Researcher: The surface this nanobody covers is mostly helical, mixing hydrophobic side chains with glutamates, and runs into a loop near the end of the chain. It belongs to the Xre family antitoxin of a Kingella oralis toxin-antitoxin system.

The target sequence is: MATRKATMPPLKPIRNEAEYRAALAVLSRFFDSNPDAASQESSDYHEALAALVEQYEAAHYPINDRP

The starting nanobody is: QVQLVESGGGSVQAGGSLRLSCAASGNTLSGYYVGWFRQAPGKEREGVAALRVYTGKTYYADSVKGRFTVSLDNAKNTVYLQMNSLKPEDTALYYCAAAPMDSPGYFLRPEGYDYWGQGTQVTVSA

In silico complex, binder last:
Amino acid sequence: MATRKATMPPLKPIRNEAEYRAALAVLSRFFDSNPDAASQESSDYHEALAALVEQYEAAHYPINDRP
Amino acid sequence: QVQLVESGGGSVQAGGSLRLSCAASGNTLSGYYVGWFRQAPGKEREGVAALRVYTGKTYYADSVKGRFTVSLDNAKNTVYLQMNSLKPEDTALYYCAAAPMDSPGYFLRPEGYDYWGQGTQVTVSA
Repeated sequence: MATRKATMPPLKPIRNEAEYRAALAVLSRFFDSNPDAASQESSDYHEALAALVEQYEAAHYPINDRP
Repeated sequence: QVQLVESGGGSVQAGGSLRLSCAASGNTLSGYYVGWFRQAPGKEREGVAALRVYTGKTYYADSVKGRFTVSLDNAKNTVYLQMNSLKPEDTALYYCAAAPMDSPGYFLRPEGYDYWGQGTQVTVSA
């Protein structure tokens, strides 16, 4: 059962780990569901969501193997 | 499921260049992040460079910044590591690895990656 609009929660800043993990799951589902066939609305949504994910990662997942 | 095969390793003198390839099959890389790792004898596997394929964002270890460049050819489903200004310290077995986007962003940490190639040897002589 594909209810694509029902699985695109509103875009908003990612504030915590639970929201981050939920955003990752949404992106993963998009790529599992044939993104080349996605509507423009869906493609634009997931591109924007990826940007929010990357903003959270820059603050919470540093690449330099801290501490 | 994705399968990864590295190629392009070899021997080169210090100051030289090599380009490694990581060809993927079984799935497109667009839903993955891809990392390059290396392991020298007697040392732990370390992250070198990574790419979030969907956005094109790249990450580099400080030891290779300005010398190595990761890139993608979508049509060939292949990620490259261009290695310039090679040093003897770059001698190692190089691996590519992939993780689906539902994994947290442990870009240069090997424990964040699910799929691994068999490796390609790079040897840099003084």

Modeller: The structures and the effect of every change are inferred from computer predictions, not measured. Numbering is sequential along each chain, without an antibody scheme. Each variant is compared with the parent, the best design so far.

Researcher: What does serine in place of Gly105 do, in the binder's CDR3 loop?

Modeller: It is expected to hurt. The glycine backbone hydrogen-bonds to the target's Tyr20. The variant has no reliably predicted pose, so contacts cannot explain the setback.

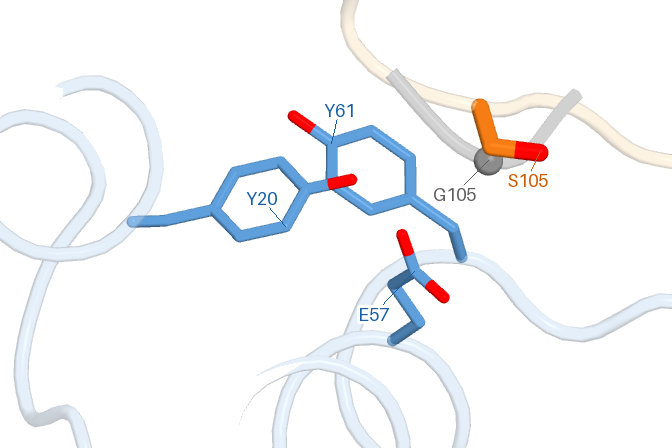
Serine in place of Gly105, with the old residue gray, the new one orange, and target Tyr20, Glu57 and Tyr61 blue. Only one of the repeated predictions is pictured each time, with dashes for its possible hydrogen bonds; some don't hold up in repeat predictions, and the text doesn't count them.

Researcher: And histidine in place of Arg52, in CDR2?

Modeller: The predicted effect is strongly negative. Arginine lies against the target's Glu54 and forms salt bridges with it and Glu57. The variant cannot be placed with confidence, but histidine, shorter and mostly uncharged, is probably a poor partner for those glutamates.

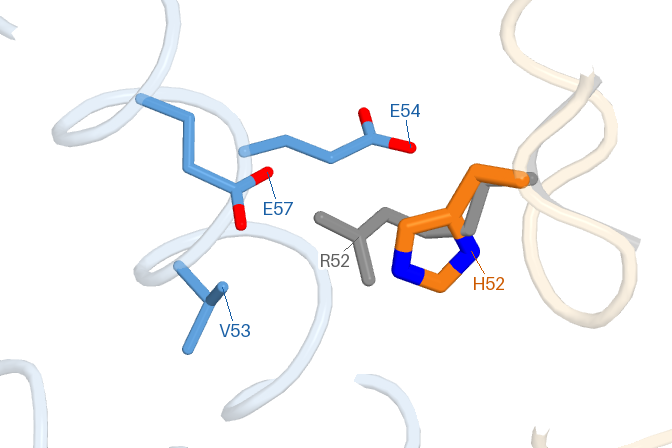
Histidine in place of Arg52, with target Val53, Glu54 and Glu57.

Researcher: What about tryptophan in place of Met101, in CDR3?

Modeller: That is expected to help. Methionine touches the target's Leu27 and Phe31; tryptophan keeps both and adds Ser28, Ala50 and Val53. Its broad ring seems to fill this largely hydrophobic patch better. Although the binder's Arg52 loses its salt bridge to target Glu54, this variant becomes the parent.

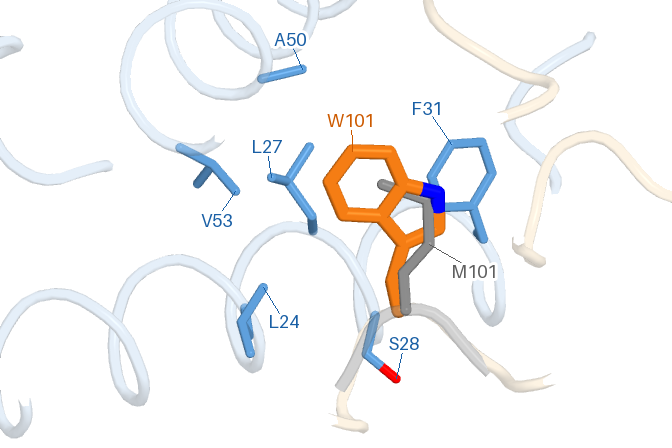
Tryptophan in place of Met101, with target Leu27, Ser28, Phe31, Ala50 and Val53.

Researcher: How does glutamate in place of Pro104, in CDR3, fare?

Modeller: It is predicted to be very damaging. Proline rests against the target's Arg21 and Tyr61, while the variant's pose is uncertain. Trading a rigid ring for a flexible, charged chain may cost both packing and loop shape.

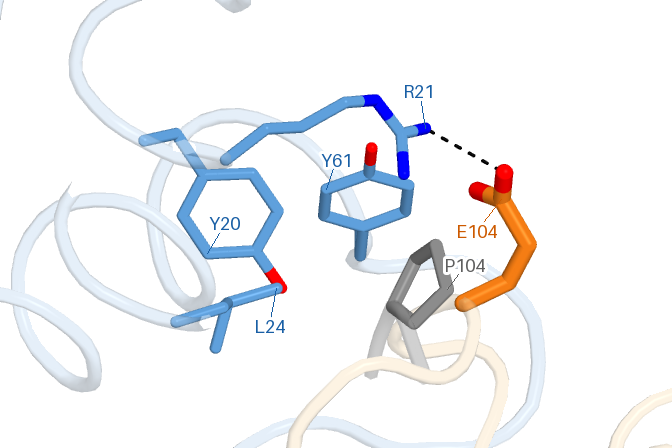
Glutamate in place of Pro104, with target Tyr20, Arg21, Leu24 and Tyr61.

Researcher: And arginine in place of Ser30, in CDR1?

Modeller: It is predicted to be tolerated, without clear gain. Serine only grazes the target's Phe31, whereas arginine lies against it and forms a salt bridge with Asp36. Meanwhile, binder Tyr54 loses contact with target His46. An added salt bridge need not improve a design, and the parent stays.

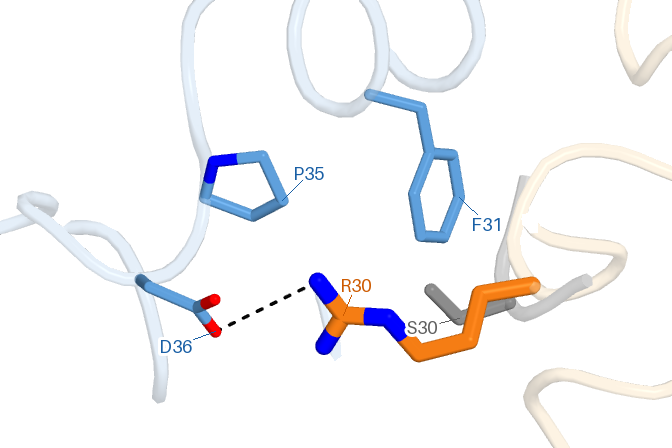
Arginine in place of Ser30, with target Phe31, Pro35 and Asp36.

Researcher: What happens with serine in place of Arg52, in CDR2?

Modeller: This variant is expected to be a much weaker binder. The parent's arginine contacts target Glu54 and pairs with Glu57; with serine, no dependable pose emerges. Together with the histidine result, this suggests the position needs reach and positive charge.

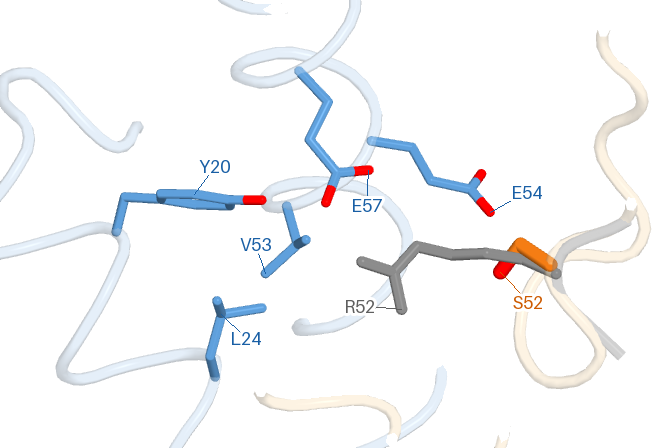
Serine in place of Arg52, laid onto the parent's pose, with target Val53, Glu54 and Glu57.

Researcher: And valine in place of Thr55, in the same loop?

Modeller: It underperforms badly in silico. Threonine touches the target's Glu54 and hydrogen-bonds to it. Valine, similar in size but lacking the hydroxyl, merely brushes target Ala50. The binder's neighbouring Tyr54 also loses its contacts with target His46 and Glu47, hydrogen bond included, so the threonine hydroxyl may hold this stretch of loop in position.

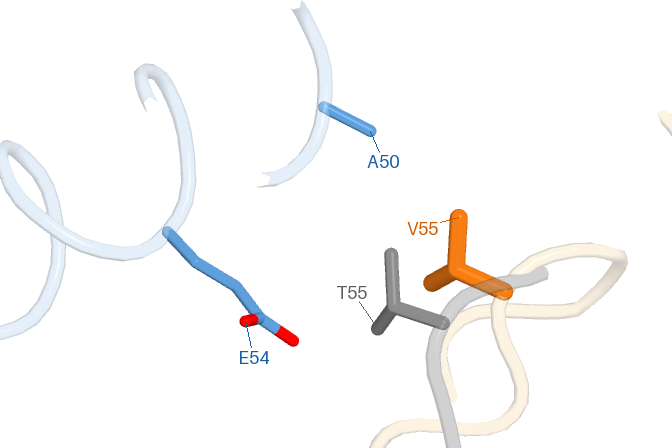
Valine in place of Thr55, with target Ala50 and Glu54.

Researcher: What comes of isoleucine in place of Gly105, in CDR3?

Modeller: The predicted effect is negative. The backbone hydrogen bond to target Tyr20 gives way to packing against Glu57 and Tyr61. However, binder Pro104 loses target Arg21 and Tyr61, and binder Trp101 loses target Ser28. The branched side chain appears to gain contacts at its neighbours' expense.

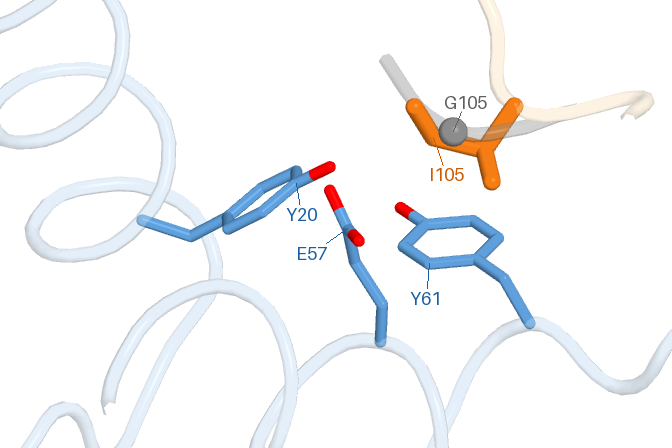
Isoleucine in place of Gly105, with target Tyr20, Glu57 and Tyr61.

Researcher: How about phenylalanine in place of Tyr54, in CDR2?

Modeller: That is expected to give a weaker binder. The ring still meets the target's Phe31, His46, Glu47 and Ala50, but the Phe30 contact and the hydrogen bond to Glu47's backbone disappear. Binder Trp101 and Asp102 also lose target Val53 and Ser28, respectively. The tyrosine hydroxyl probably helps anchor the ring.

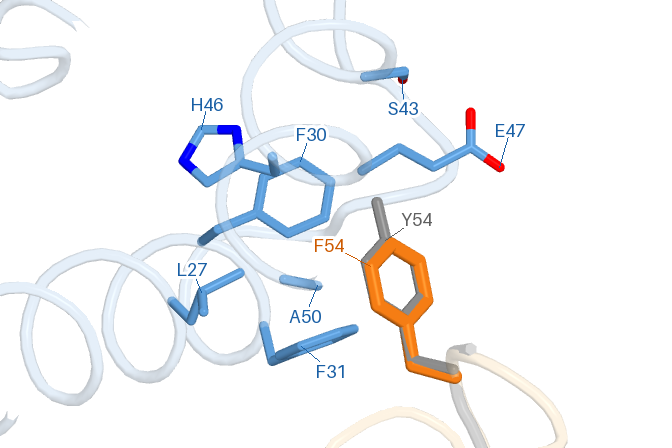
Phenylalanine in place of Tyr54, with target Phe30, Phe31, His46, Glu47 and Ala50.

Researcher: What about arginine in place of Ser30 together with threonine in place of Lys57, in CDR1 and CDR2?

Modeller: The pair outperforms the parent in silico, and both changes carry forward. Arginine again reaches target Phe31 and Asp36. Lysine only lies against target Glu54, while threonine also hydrogen-bonds to it. Binder Trp101 loses target Val53. Since the arginine alone makes little difference, the threonine likely matters, though it may depend on the arginine being there.

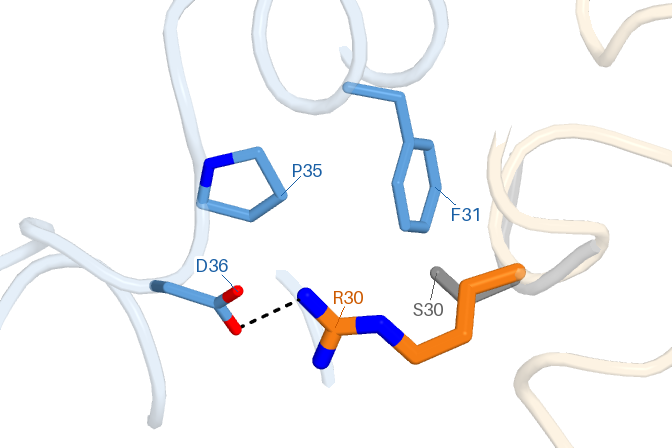
Arginine in place of Ser30, with target Phe31, Pro35 and Asp36.

Researcher: And proline in place of Gly105, in CDR3?

Modeller: The predicted effect is neutral, so glycine stays. Proline exchanges the hydrogen bond to target Tyr20 for contacts with Glu57 and Tyr61. Binder Pro104 loses target Arg21 and Tyr61, and binder Phe107 loses target Glu57, but binder Trp101 and Asp102 gain target Val53 and Leu24, respectively. Those gains, absent with isoleucine, may balance the losses.

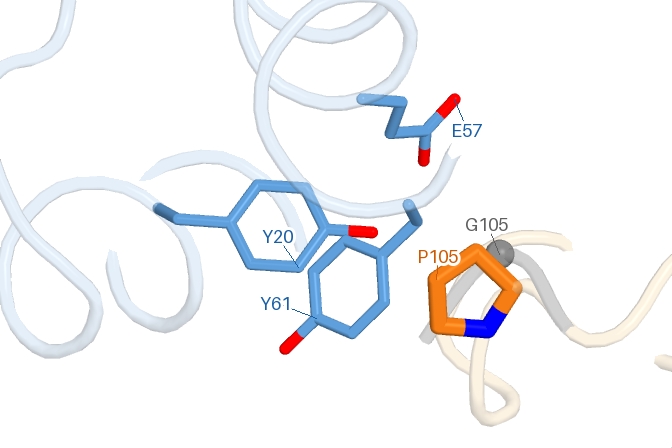
Proline in place of Gly105, with target Tyr20, Glu57 and Tyr61.

Researcher: Suppose CDR3 has alanine in place of Ser103 and tyrosine in place of Gly105?

Modeller: Together they are expected to hurt considerably. Alanine loses serine's faint contact with target Leu24, and tyrosine meets target Tyr61 without the backbone bond to Tyr20. Binder Pro104 shifts from target Arg21 and Tyr61 to Tyr20 and Leu24, and binder Tyr106 loses target Tyr61. The bulky ring may rearrange the loop, but neither change is isolated.

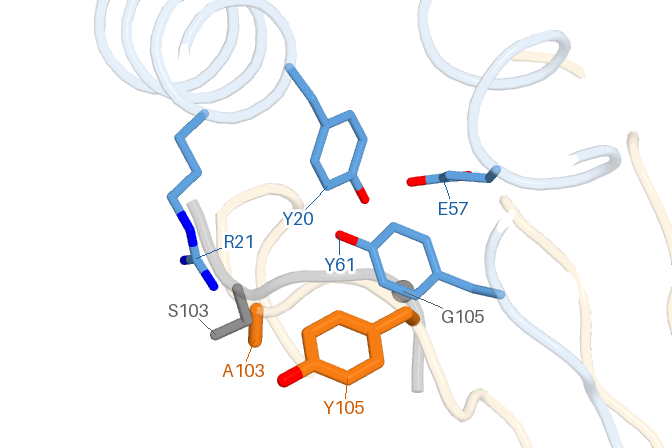
Tyrosine in place of Gly105 and alanine in place of Ser103, with target Tyr20, Arg21, Glu57 and Tyr61.

Researcher: What does phenylalanine in place of Leu108 do, further along CDR3?

Modeller: It is predicted to be tolerated, but no better, and is not kept. Leucine touches the target's Ile63; phenylalanine also reaches Asn64. Leucine apparently supplies enough hydrophobic surface already.

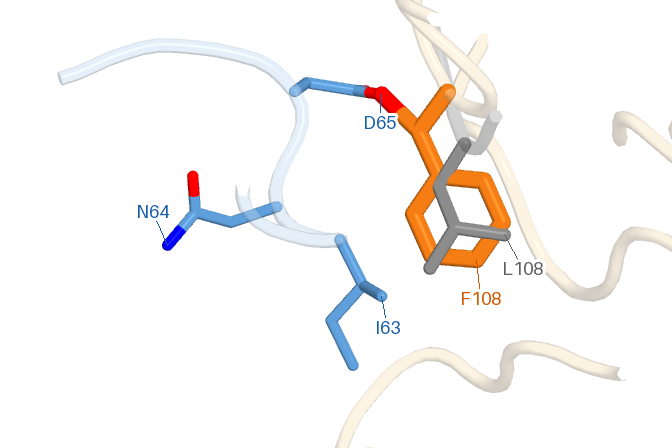
Phenylalanine in place of Leu108, with target Ile63, Asn64 and Asp65.

Researcher: And phenylalanine in place of Tyr59, in CDR2?

Modeller: This one underperforms in silico. Either ring rests on the target's Ile63, though binder Thr57 no longer packs against target Glu54. The hydroxyl may play an indirect part; the position's own contacts do not explain the result.

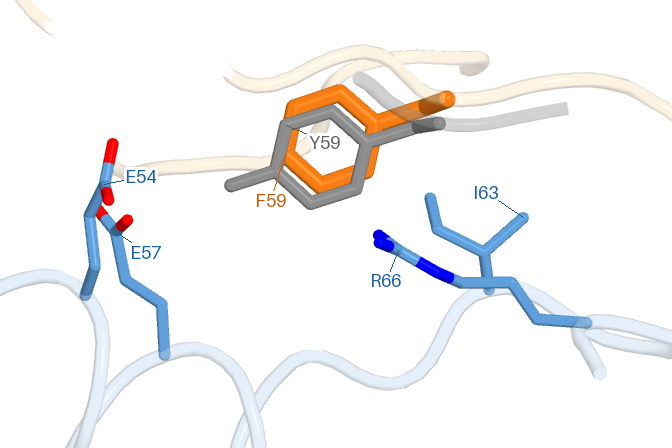
Phenylalanine in place of Tyr59, with target Glu54, Glu57, Ile63 and Arg66.

Researcher: How does valine in place of Tyr106, in CDR3, compare?

Modeller: A much weaker binder is expected. Tyrosine lies against the target's Tyr61, whereas valine finds no consistent contact, probably being too short. Binder Thr57 also loses its packing against target Glu54. A new hydrogen bond from binder Tyr33 to target Glu57 does not compensate, nor do contacts from binder Pro104 to target Tyr20 and Leu24.

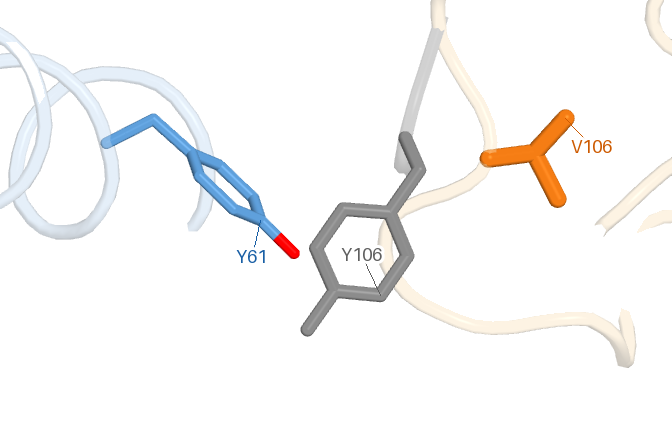
Valine in place of Tyr106, with target Tyr61.

Researcher: What about isoleucine in place of Pro104, in the same loop?

Modeller: It is predicted to be damaging. Isoleucine keeps proline's contacts with target Arg21 and Tyr61 and adds Tyr20, so lost contacts are not the explanation. Proline's restraint on the backbone may be what counts.

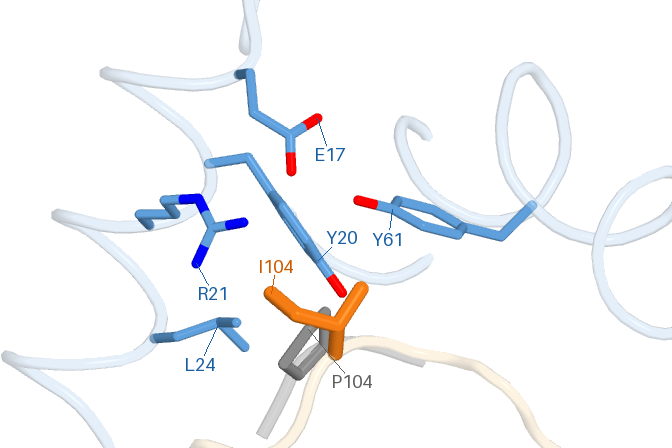
Isoleucine in place of Pro104, with target Tyr20, Arg21 and Tyr61.

Researcher: And asparagine in place of Pro104 with methionine in place of Tyr106?

Modeller: Their predicted effect is strongly negative. Asparagine only skims target Arg21 and Tyr61, methionine fails to keep tyrosine's contact with target Tyr61, and binder Gly105 loses its hydrogen bond to target Tyr20. The whole segment seems to loosen, though the blame cannot be divided between the changes.

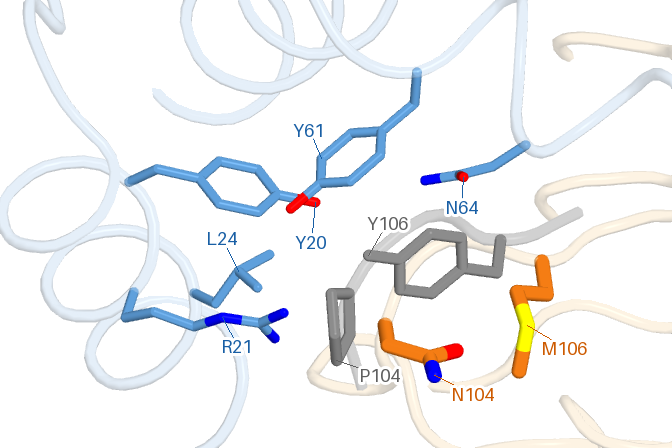
Asparagine in place of Pro104 and methionine in place of Tyr106, with target Tyr20, Arg21 and Tyr61.

Researcher: What happens with serine in place of Asp102, also in CDR3?

Modeller: It is predicted to be advantageous, and is kept. Aspartate presses against the target's Ser28, while serine only lightly touches Leu24 and Ser28. Elsewhere, the binder's framework Asp62 gains a hydrogen bond to target Asn64, and binder Arg109 comes near the like-charged target Arg66. Removing a charge beside a hydrophobic patch may ease the cost of shedding water, but the local contacts offer no clear explanation.

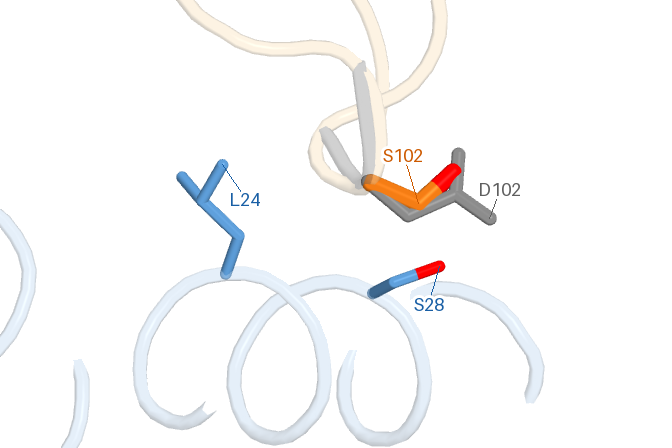
Serine in place of Asp102, with target Leu24 and Ser28.

Researcher: Which design is best overall?

Modeller: The one with arginine in place of Ser30, threonine in place of Lys57, tryptophan in place of Met101 and serine in place of Asp102. It far outperforms the starting design in silico, and its interface is confidently predicted.

Its sequence is: QVQLVESGGGSVQAGGSLRLSCAASGNTLRGYYVGWFRQAPGKEREGVAALRVYTGTTYYADSVKGRFTVSLDNAKNTVYLQMNSLKPEDTALYYCAAAPWSSPGYFLRPEGYDYWGQGTQVTVSA

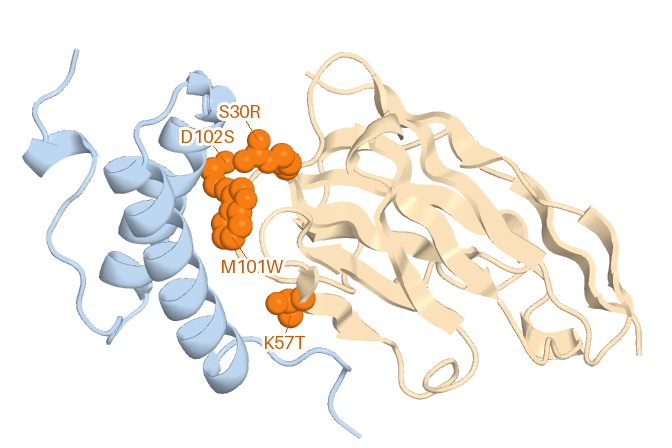
The whole final complex, with the target pale blue, the binder pale orange, and side chains that differ from the start as orange spheres.

Researcher: So what does this target want from a binder?

Modeller: The predictions favor a large aromatic at binder position 101, covering target Leu27, Phe31 and Ala50, with serine preferred to aspartate at binder position 102. Facing the target's Glu54 and Glu57, they favor a long positive side chain, the binder's Arg52, and hydrogen-bonding hydroxyls, its Thr55 and probably Thr57. Around target Tyr61, they favor the binder's rigid Pro104 and aromatic Tyr106, with glycine or proline between them.

Binder positions 30 and 108 look more permissive, accepting serine or arginine and leucine or phenylalanine, respectively. The predictions argue against shortening the binder's Arg52, removing hydroxyls from its Tyr54, Thr55 or Tyr59, replacing its Pro104 or Tyr106, or putting serine or isoleucine at position 105.